# Substitutions in a nanobody against a MATH domain

The surface covered by the nanobody combined several β-strands with the loops around them, presenting aromatic side chains, charged groups and exposed backbone. It belongs to a MATH domain-containing protein from Euteleostomi. All structures and effects on binding described here were computed, not measured.

Target sequence: NPGPGFYTGKPGYKLCLRLHIQLPNSQRCANFISLFVHTMQGEYDSHLPWPFQGTIRLSILDQSEGLARQNHEEVMEAKPELLAFQRPTIHRNPKGFGYVTFMHLQALKQRTYVKDDTLLVRCEVVTRKILTNVRTDLLN

Starting nanobody sequence: QVQLVESGGGLVQPGGRLRLSCAASGFTSNRVLIQWYRQSPGTERELVAAIFLAENTTDYGDSVKGRFTISRDNAKTTVYLEMNSLKPEDTATYYCSATEYSFQYWGRGTQVTVSS

Here is the predicted structure of the unmutated complex.
Amino acid sequence: NPGPGFYTGKPGYKLCLRLHIQLPNSQRCANFISLFVHTMQGEYDSHLPWPFQGTIRLSILDQSEGLARQNHEEVMEAKPELLAFQRPTIHRNPKGFGYVTFMHLQALKQRTYVKDDTLLVRCEVVTRKILTNVRTDLLN
Amino acid sequence: QVQLVESGGGLVQPGGRLRLSCAASGFTSNRVLIQWYRQSPGTERELVAAIFLAENTTDYGDSVKGRFTISRDNAKTTVYLEMNSLKPEDTATYYCSATEYSFQYWGRGTQVTVSS
């Protein structure tokens, strides 16, 4: 199941994450954690630019302490031509975008990615800022 | 645009060997999984071998372990399937597949026939 929805800001886009573990079979890639982002209908959508444009950083956090801590992360640019980044017409966009091969399962045994049976996933979003010169028209 | 081009198929006798090539291009990240699948008429596609390019991690189907080897040429992003000790049951169309991000791509396939 996808995770709960969250907003990138106020105002901002509503997103959710979908994480799952791929188990091997005769037809599928084996031994990976997959991680995907889905757009969701949010209360600010009519005031936001669409398609979504921005940078998305996905991380599985190293829960160890100290300076040797190193998260497992990948950075992707939104691809505005994809349906995954269009304004969704239903509650949750059925098309997501992300990585089937986000993290090999054996890598989870390294460092302290799992602590107390818990895996922490982080999604950081930087939306593309559109630089606009504000002009005051004195007509009417 | 991702492109996958297979080559190297052909007719070979049992016990023989072949090397298949998959020329793969157009990826925008290093987190690419290249897989070889095979399919005989009337059957489902079967995973033969896989290589995850970011870590050079390999995996094999049970029926080919010890006989087939998947490898890559880093400079050309070409992936190879070395097939040794071929058996008639290895006869199939072999497909190169790539997974990048949430997309999966397929080549057109190359025929391998093992027959005396």

Numbering runs sequentially along each chain and follows no antibody scheme. At the start, the nanobody's CDR3 lay along target residues F97 to V100, CDR1 reached target E74, F32 and C29, and the framework met target S26 and Q27.

## Step 1: S102V

S102V, in CDR3, was computed to be favorable relative to the starting design. Serine had touched target F36 and formed a backbone hydrogen bond with target G98. Valine kept both and also packed against target F97. A nonpolar, β-branched side chain probably suited these aromatic neighbors and the extended backbone. The substitution was carried forward.

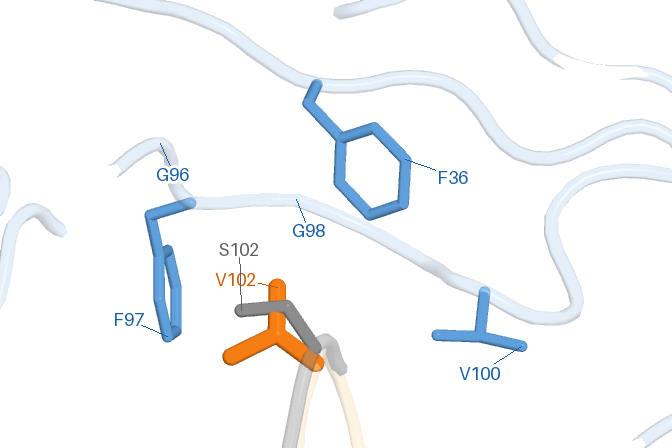
S102V is shown near target F36, F97 and G98, with the old side chain gray, the new one orange and target residues blue. In every panel, a dashed line is a polar contact in that particular model; the discussion ignores those that don't recur across predictions.

## Step 2: S29F+A54R+T99V

S29F+A54R+T99V brought a predicted gain. Nanobody positions 29 and 54 made no steady contact before or after, while valine 99 packed against target V100 and T101 as threonine had. Replacing a hydroxyl with a methyl may have suited that spot, but no substitution was tested alone. Nanobody Y37 also gained a hydrogen bond to the backbone of target S26. All three substitutions were kept.

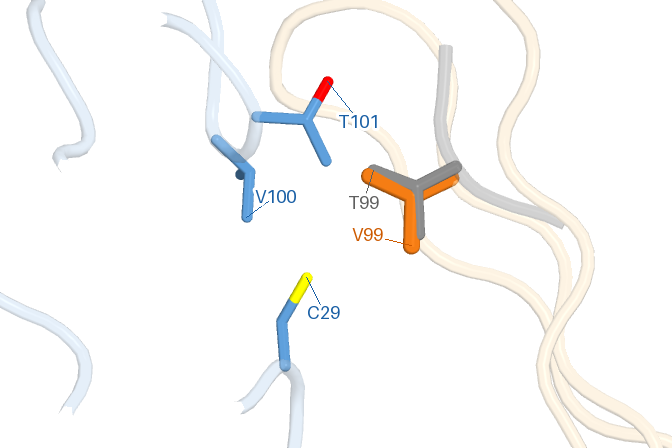
T99V is shown beside target C29, V100 and T101.

## Step 3: L33K+D59T+Y101D

L33K+D59T+Y101D scored far below the best design so far, and no reliable binding pose emerged. Nanobody L33 had packed against target F32 and T101, D59 had hydrogen-bonded to target N31 and H104, and Y101 had rested against target K79, F97 and Y99. Placing charges at two packing positions was plausibly costly, though the individual effects could not be separated.

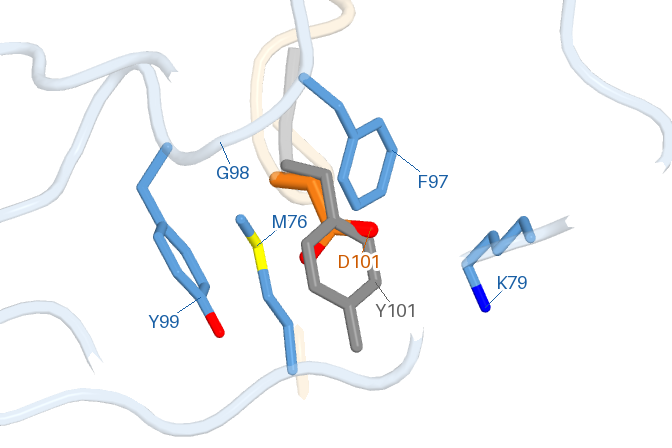
Y101D, overlaid on the earlier pose, is shown near target K79, F97 and Y99.

## Step 4: R31G

The predicted effect of R31G, in CDR1, was negative. Arginine had formed a salt bridge with target E74 and hydrogen bonds with target T101, including its backbone. Glycine only grazed that threonine. The long, positively charged side chain appeared to provide an anchor that new contacts elsewhere did not replace.

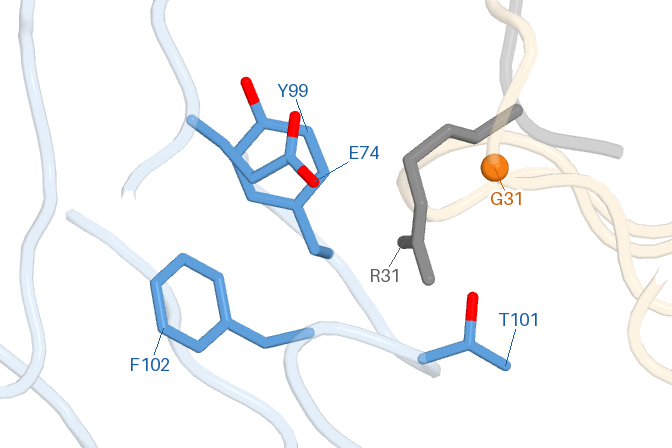
R31G is shown with target E74, Y99, T101 and F102.

## Step 5: Y101W+V102T+F103M

Y101W+V102T+F103M, all in CDR3, produced a large predicted loss. Tryptophan reached target M76 but gave up target F97. Threonine retained valine's packing but lacked the backbone hydrogen bond to target G98. Methionine made no steady contact where phenylalanine had packed against target L82 and F97. Together, these changes probably loosened the loop's hold on the aromatic patch.

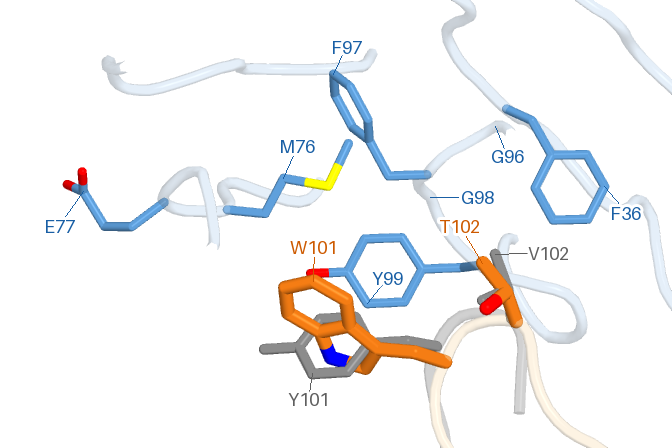
Y101W and V102T are shown near target F36, M76, F97 and G98.

## Step 6: V102P

With V102P, the nanobody was much less likely to bind, by the model, and could not be placed with confidence. Valine had paired its backbone with target G98. Proline has no amide hydrogen to donate and restricts backbone shape, so it probably disrupted this pairing despite being nonpolar.

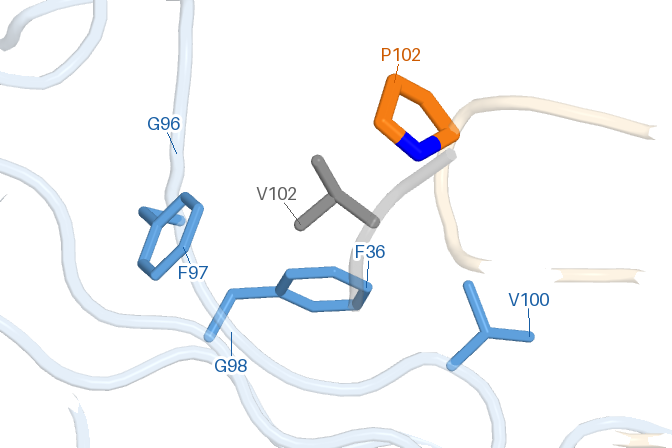
V102P is shown beside target F36, F97 and G98.

## Step 7: Q35A

Q35A was computed to be strongly unfavorable. Glutamine had packed against target C29, whereas alanine made no steady contact. Nearby, nanobody Y37 traded its hydrogen bonds to the backbone of target S26 and A30 for one to R28, and nanobody E44 stopped packing against target Q27. Glutamine thus seemed to help seat this whole target loop.

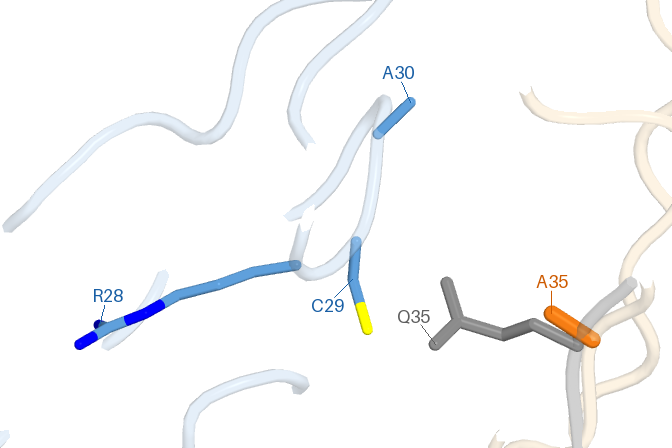
Q35A is shown next to target R28, C29 and A30.

## Step 8: L33I+Y101V+Q104Y

The predicted effect of L33I+Y101V+Q104Y was strongly negative, leaving the binding pose uncertain. The substitutions reshaped the side chain facing target F32, removed the ring beside target F97 and Y99, and replaced a glutamine that had hydrogen-bonded to the backbone of target R28. Valine may have been too short at nanobody position 101, but the other substitutions could also have contributed.

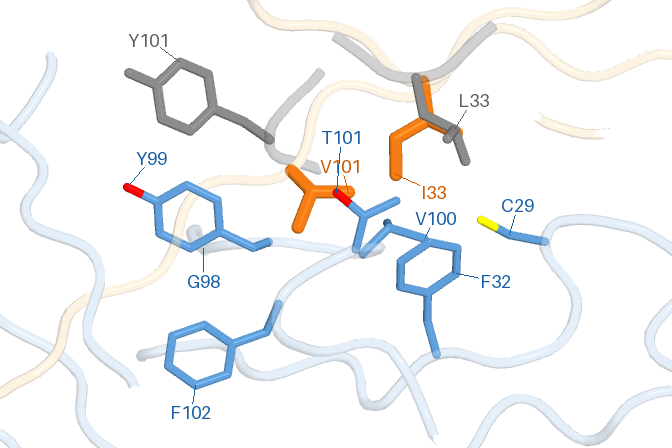
Y101V and L33I, overlaid on the earlier pose, are shown near target F32, Y99 and T101.

## Step 9: L33I+Y101W+Q104K

L33I+Y101W+Q104K scored well below the best design so far and gave no dependable pose. Lysine brought a positive charge to a position that had touched target R28, inviting repulsion, while tryptophan demanded more room than tyrosine. L33I was shared with the previous step, so its own cost remained possible but unproven.

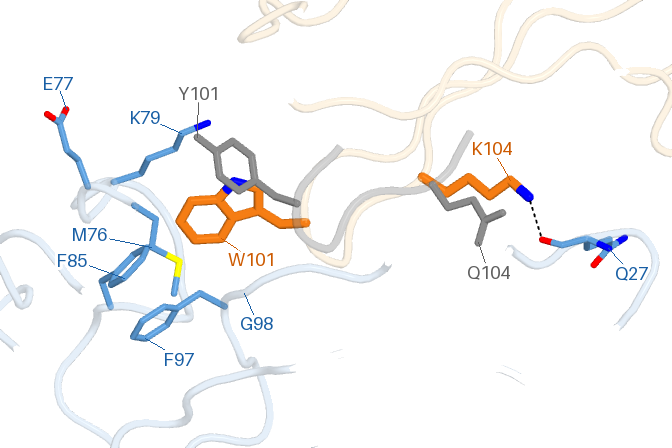
Y101W and Q104K are shown with target Q27, M76, K79 and F97.

## Step 10: E55S+V102I+Q104I

E55S+V102I+Q104I made the nanobody more likely to bind, by the model. Nanobody position 55 had no steady contact in either form. Isoleucine 102 preserved valine's contacts with target F36, F97 and G98. Isoleucine 104 gave up the hydrogen bond to target R28 but still packed against it and now reached target V100, while nanobody Q35 gained a hydrogen bond to that arginine's backbone.

Fuller nonpolar packing may explain the gain, although it could not be assigned to one substitution. All three were carried forward. In this design, nanobody R54 also formed a salt bridge with target E74.

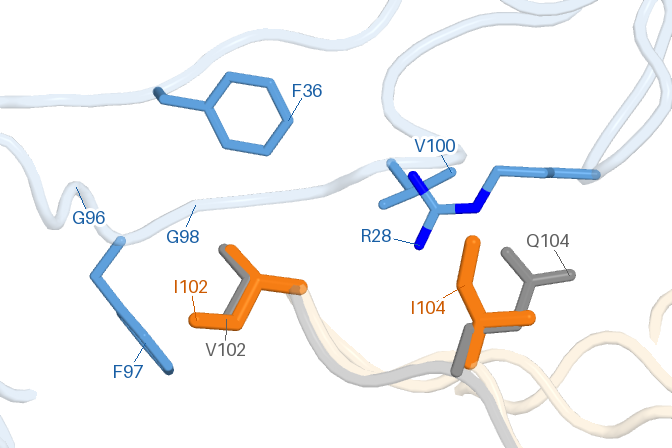
V102I and Q104I are shown among target R28, F36, F97 and V100.

## Step 11: L33S+Y101V+F103S

A large predicted loss followed L33S+Y101V+F103S, and the model found no convincing pose. Each substitution shrank a packing side chain: leucine against target F32 and T101, tyrosine against target F97 and Y99, and phenylalanine against target L82 and F97. The smaller residues probably left too little nonpolar surface to hold the interface.

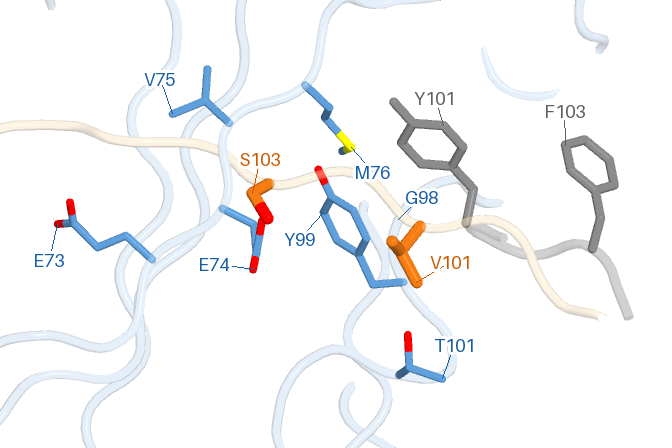
Y101V and F103S, overlaid on the earlier pose, are shown with target E74, M76 and Y99.

## Step 12: L33F+I102Y+F103W

L33F+I102Y+F103W was computed to be unfavorable. Phenylalanine 33 added a contact with target C29, and tryptophan 103 still packed against target L82 and F97. Tyrosine 102 kept target F36 and the backbone hydrogen bond but lost isoleucine's packing on target F97 and G98. Added bulk seemed a poor exchange for close fit, though the cause was not isolated.

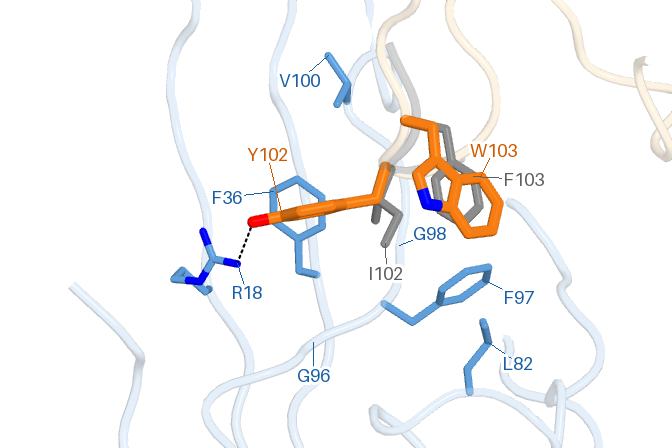
I102Y and F103W are shown near target F36, L82 and F97.

## Step 13: R54M+Y101D+F103H

For R54M+Y101D+F103H, the predicted effect was strongly negative. Methionine lost the salt bridge with target E74. Aspartate kept the backbone hydrogen bond to target V100 but none of tyrosine's packing, and histidine left target L82 and F97, only brushing target V100. Nanobody I102 also lost its backbone bond to target G98, suggesting that the pairing relied on neighboring side chains.

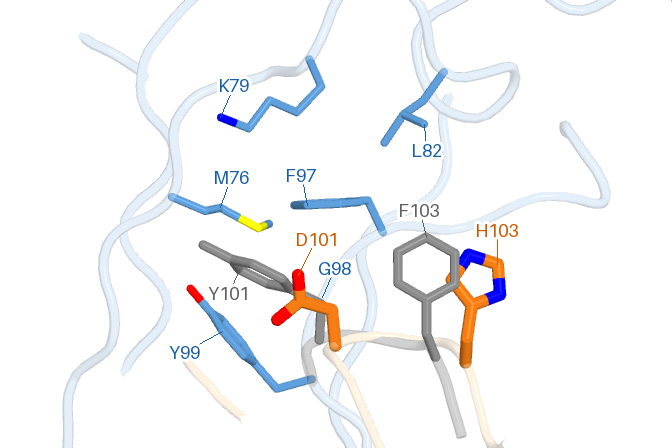
Y101D and F103H are shown beside target K79, L82, F97 and Y99.

## Step 14: Y101R

Y101R scored below the best design so far. Arginine still packed against target F97 and Y99 and kept the backbone bond to target V100, but placed its positive charge near target K79, which tyrosine had packed against. Nanobody I102 lost its bond to target G98, and nanobody F103 lost contact with target F97. Repulsion and the missing ring probably unsettled the loop.

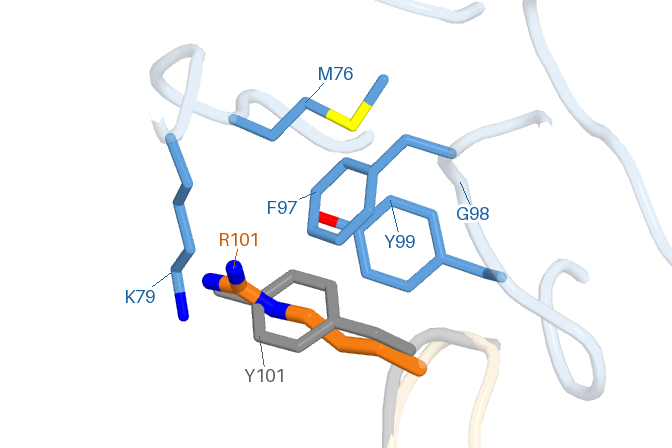
Y101R is shown with target K79, F97 and Y99.

## Step 15: D59N+Y101D+I104A

After D59N+Y101D+I104A, the nanobody was far less likely to bind, by the model, and its position was unresolved. Asparagine removed the charge from a hydrogen-bonding partner of target N31 and H104, aspartate replaced the ring beside target F97 and Y99, and alanine shortened the side chain against target R28 and V100. Any of these could have contributed.

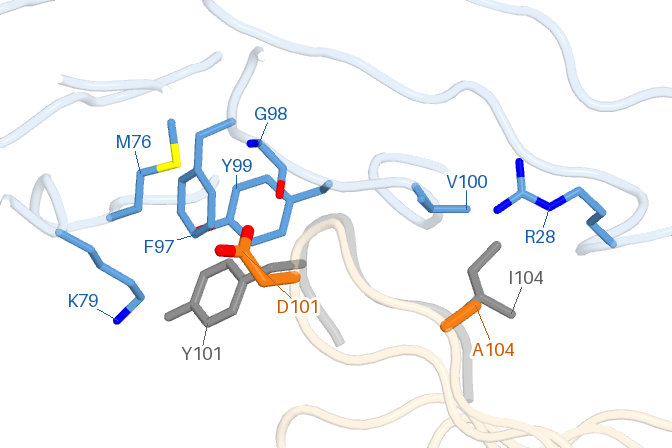
Y101D and I104A, overlaid on the earlier pose, are shown near target R28, F97, Y99 and V100.

## Step 16: V99D

V99D alone caused a large predicted loss, with no credible pose. Valine had nestled against target C29, V100 and T101. Neutral threonine had earlier been accommodated here, so the likely difficulty was burying a carboxylate without a positive partner.

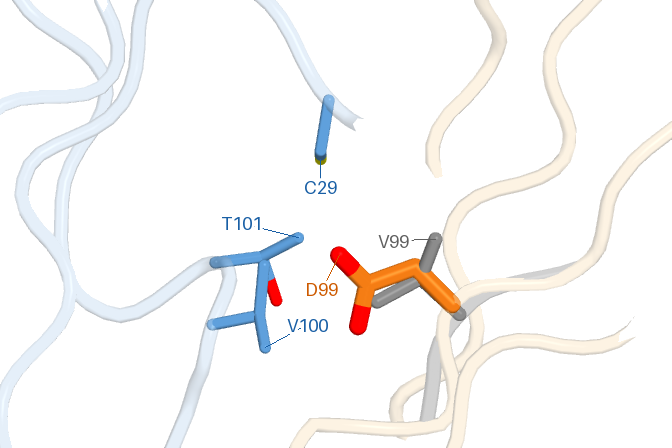
V99D, overlaid on the earlier pose, is shown beside target C29, V100 and T101.

## Step 17: V99I+Y101L+I104R

V99I+Y101L+I104R was computed to be highly unfavorable. Isoleucine 99 lost contact with target T101, and leucine kept target F97 and Y99 but no longer reached target K79. Arginine hydrogen-bonded to the backbone of target R28 but lost the packing on R28 and target V100. Nanobody Y37 also lost its bonds to target S26 and C29, suggesting that the combination shifted the fit beyond CDR3.

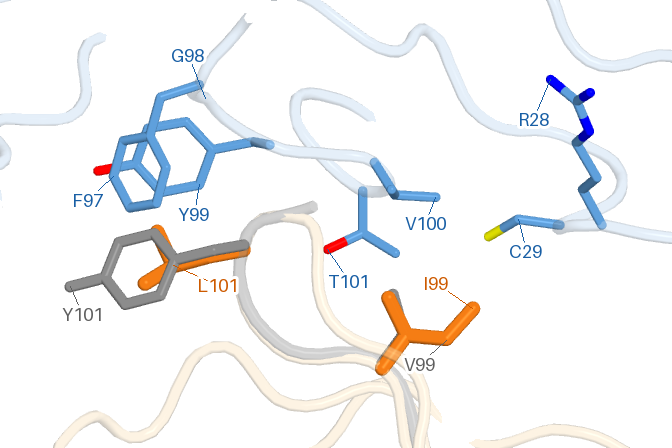
Y101L and V99I are shown among target C29, F97, Y99 and T101.

## The resulting design

The best design overall came from step 10 and differed from the start by S29F+A54R+E55S+T99V+S102I+Q104I. It scored far above the starting nanobody and had a confidently predicted interface.

Final nanobody sequence: QVQLVESGGGLVQPGGRLRLSCAASGFTFNRVLIQWYRQSPGTERELVAAIFLRSNTTDYGDSVKGRFTISRDNAKTTVYLEMNSLKPEDTATYYCSAVEYIFIYWGRGTQVTVSS

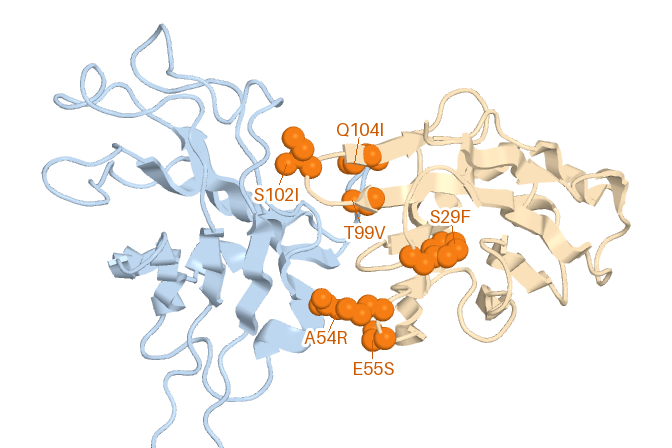
The final complex is shown with the target pale blue, the nanobody pale orange and the side chains that differ from the start as orange spheres.

## What this target asks of a binder

The predictions favored a CDR3 that paired its backbone with target G98 and V100 and covered the surrounding surface with uncharged side chains. On the nanobody, this meant valine at 99, valine or isoleucine at 102, isoleucine at 104, and the original rings of Y101 and F103. Every variant that replaced Y101 scored lower, though only arginine was tested alone. Among the gains, only S102V was isolated.

Around this core, the predictions favored keeping nanobody R31 against target E74 and nanobody Q35 beside target R28 and C29. Nanobody L33, Y37, R54 and D59 made supporting contacts whose individual value was not tested. The clearest things to avoid in the nanobody were proline at 102, negative charge at 99, positive charge at 101 near target K79, and trimming the side chains at 31 or 35.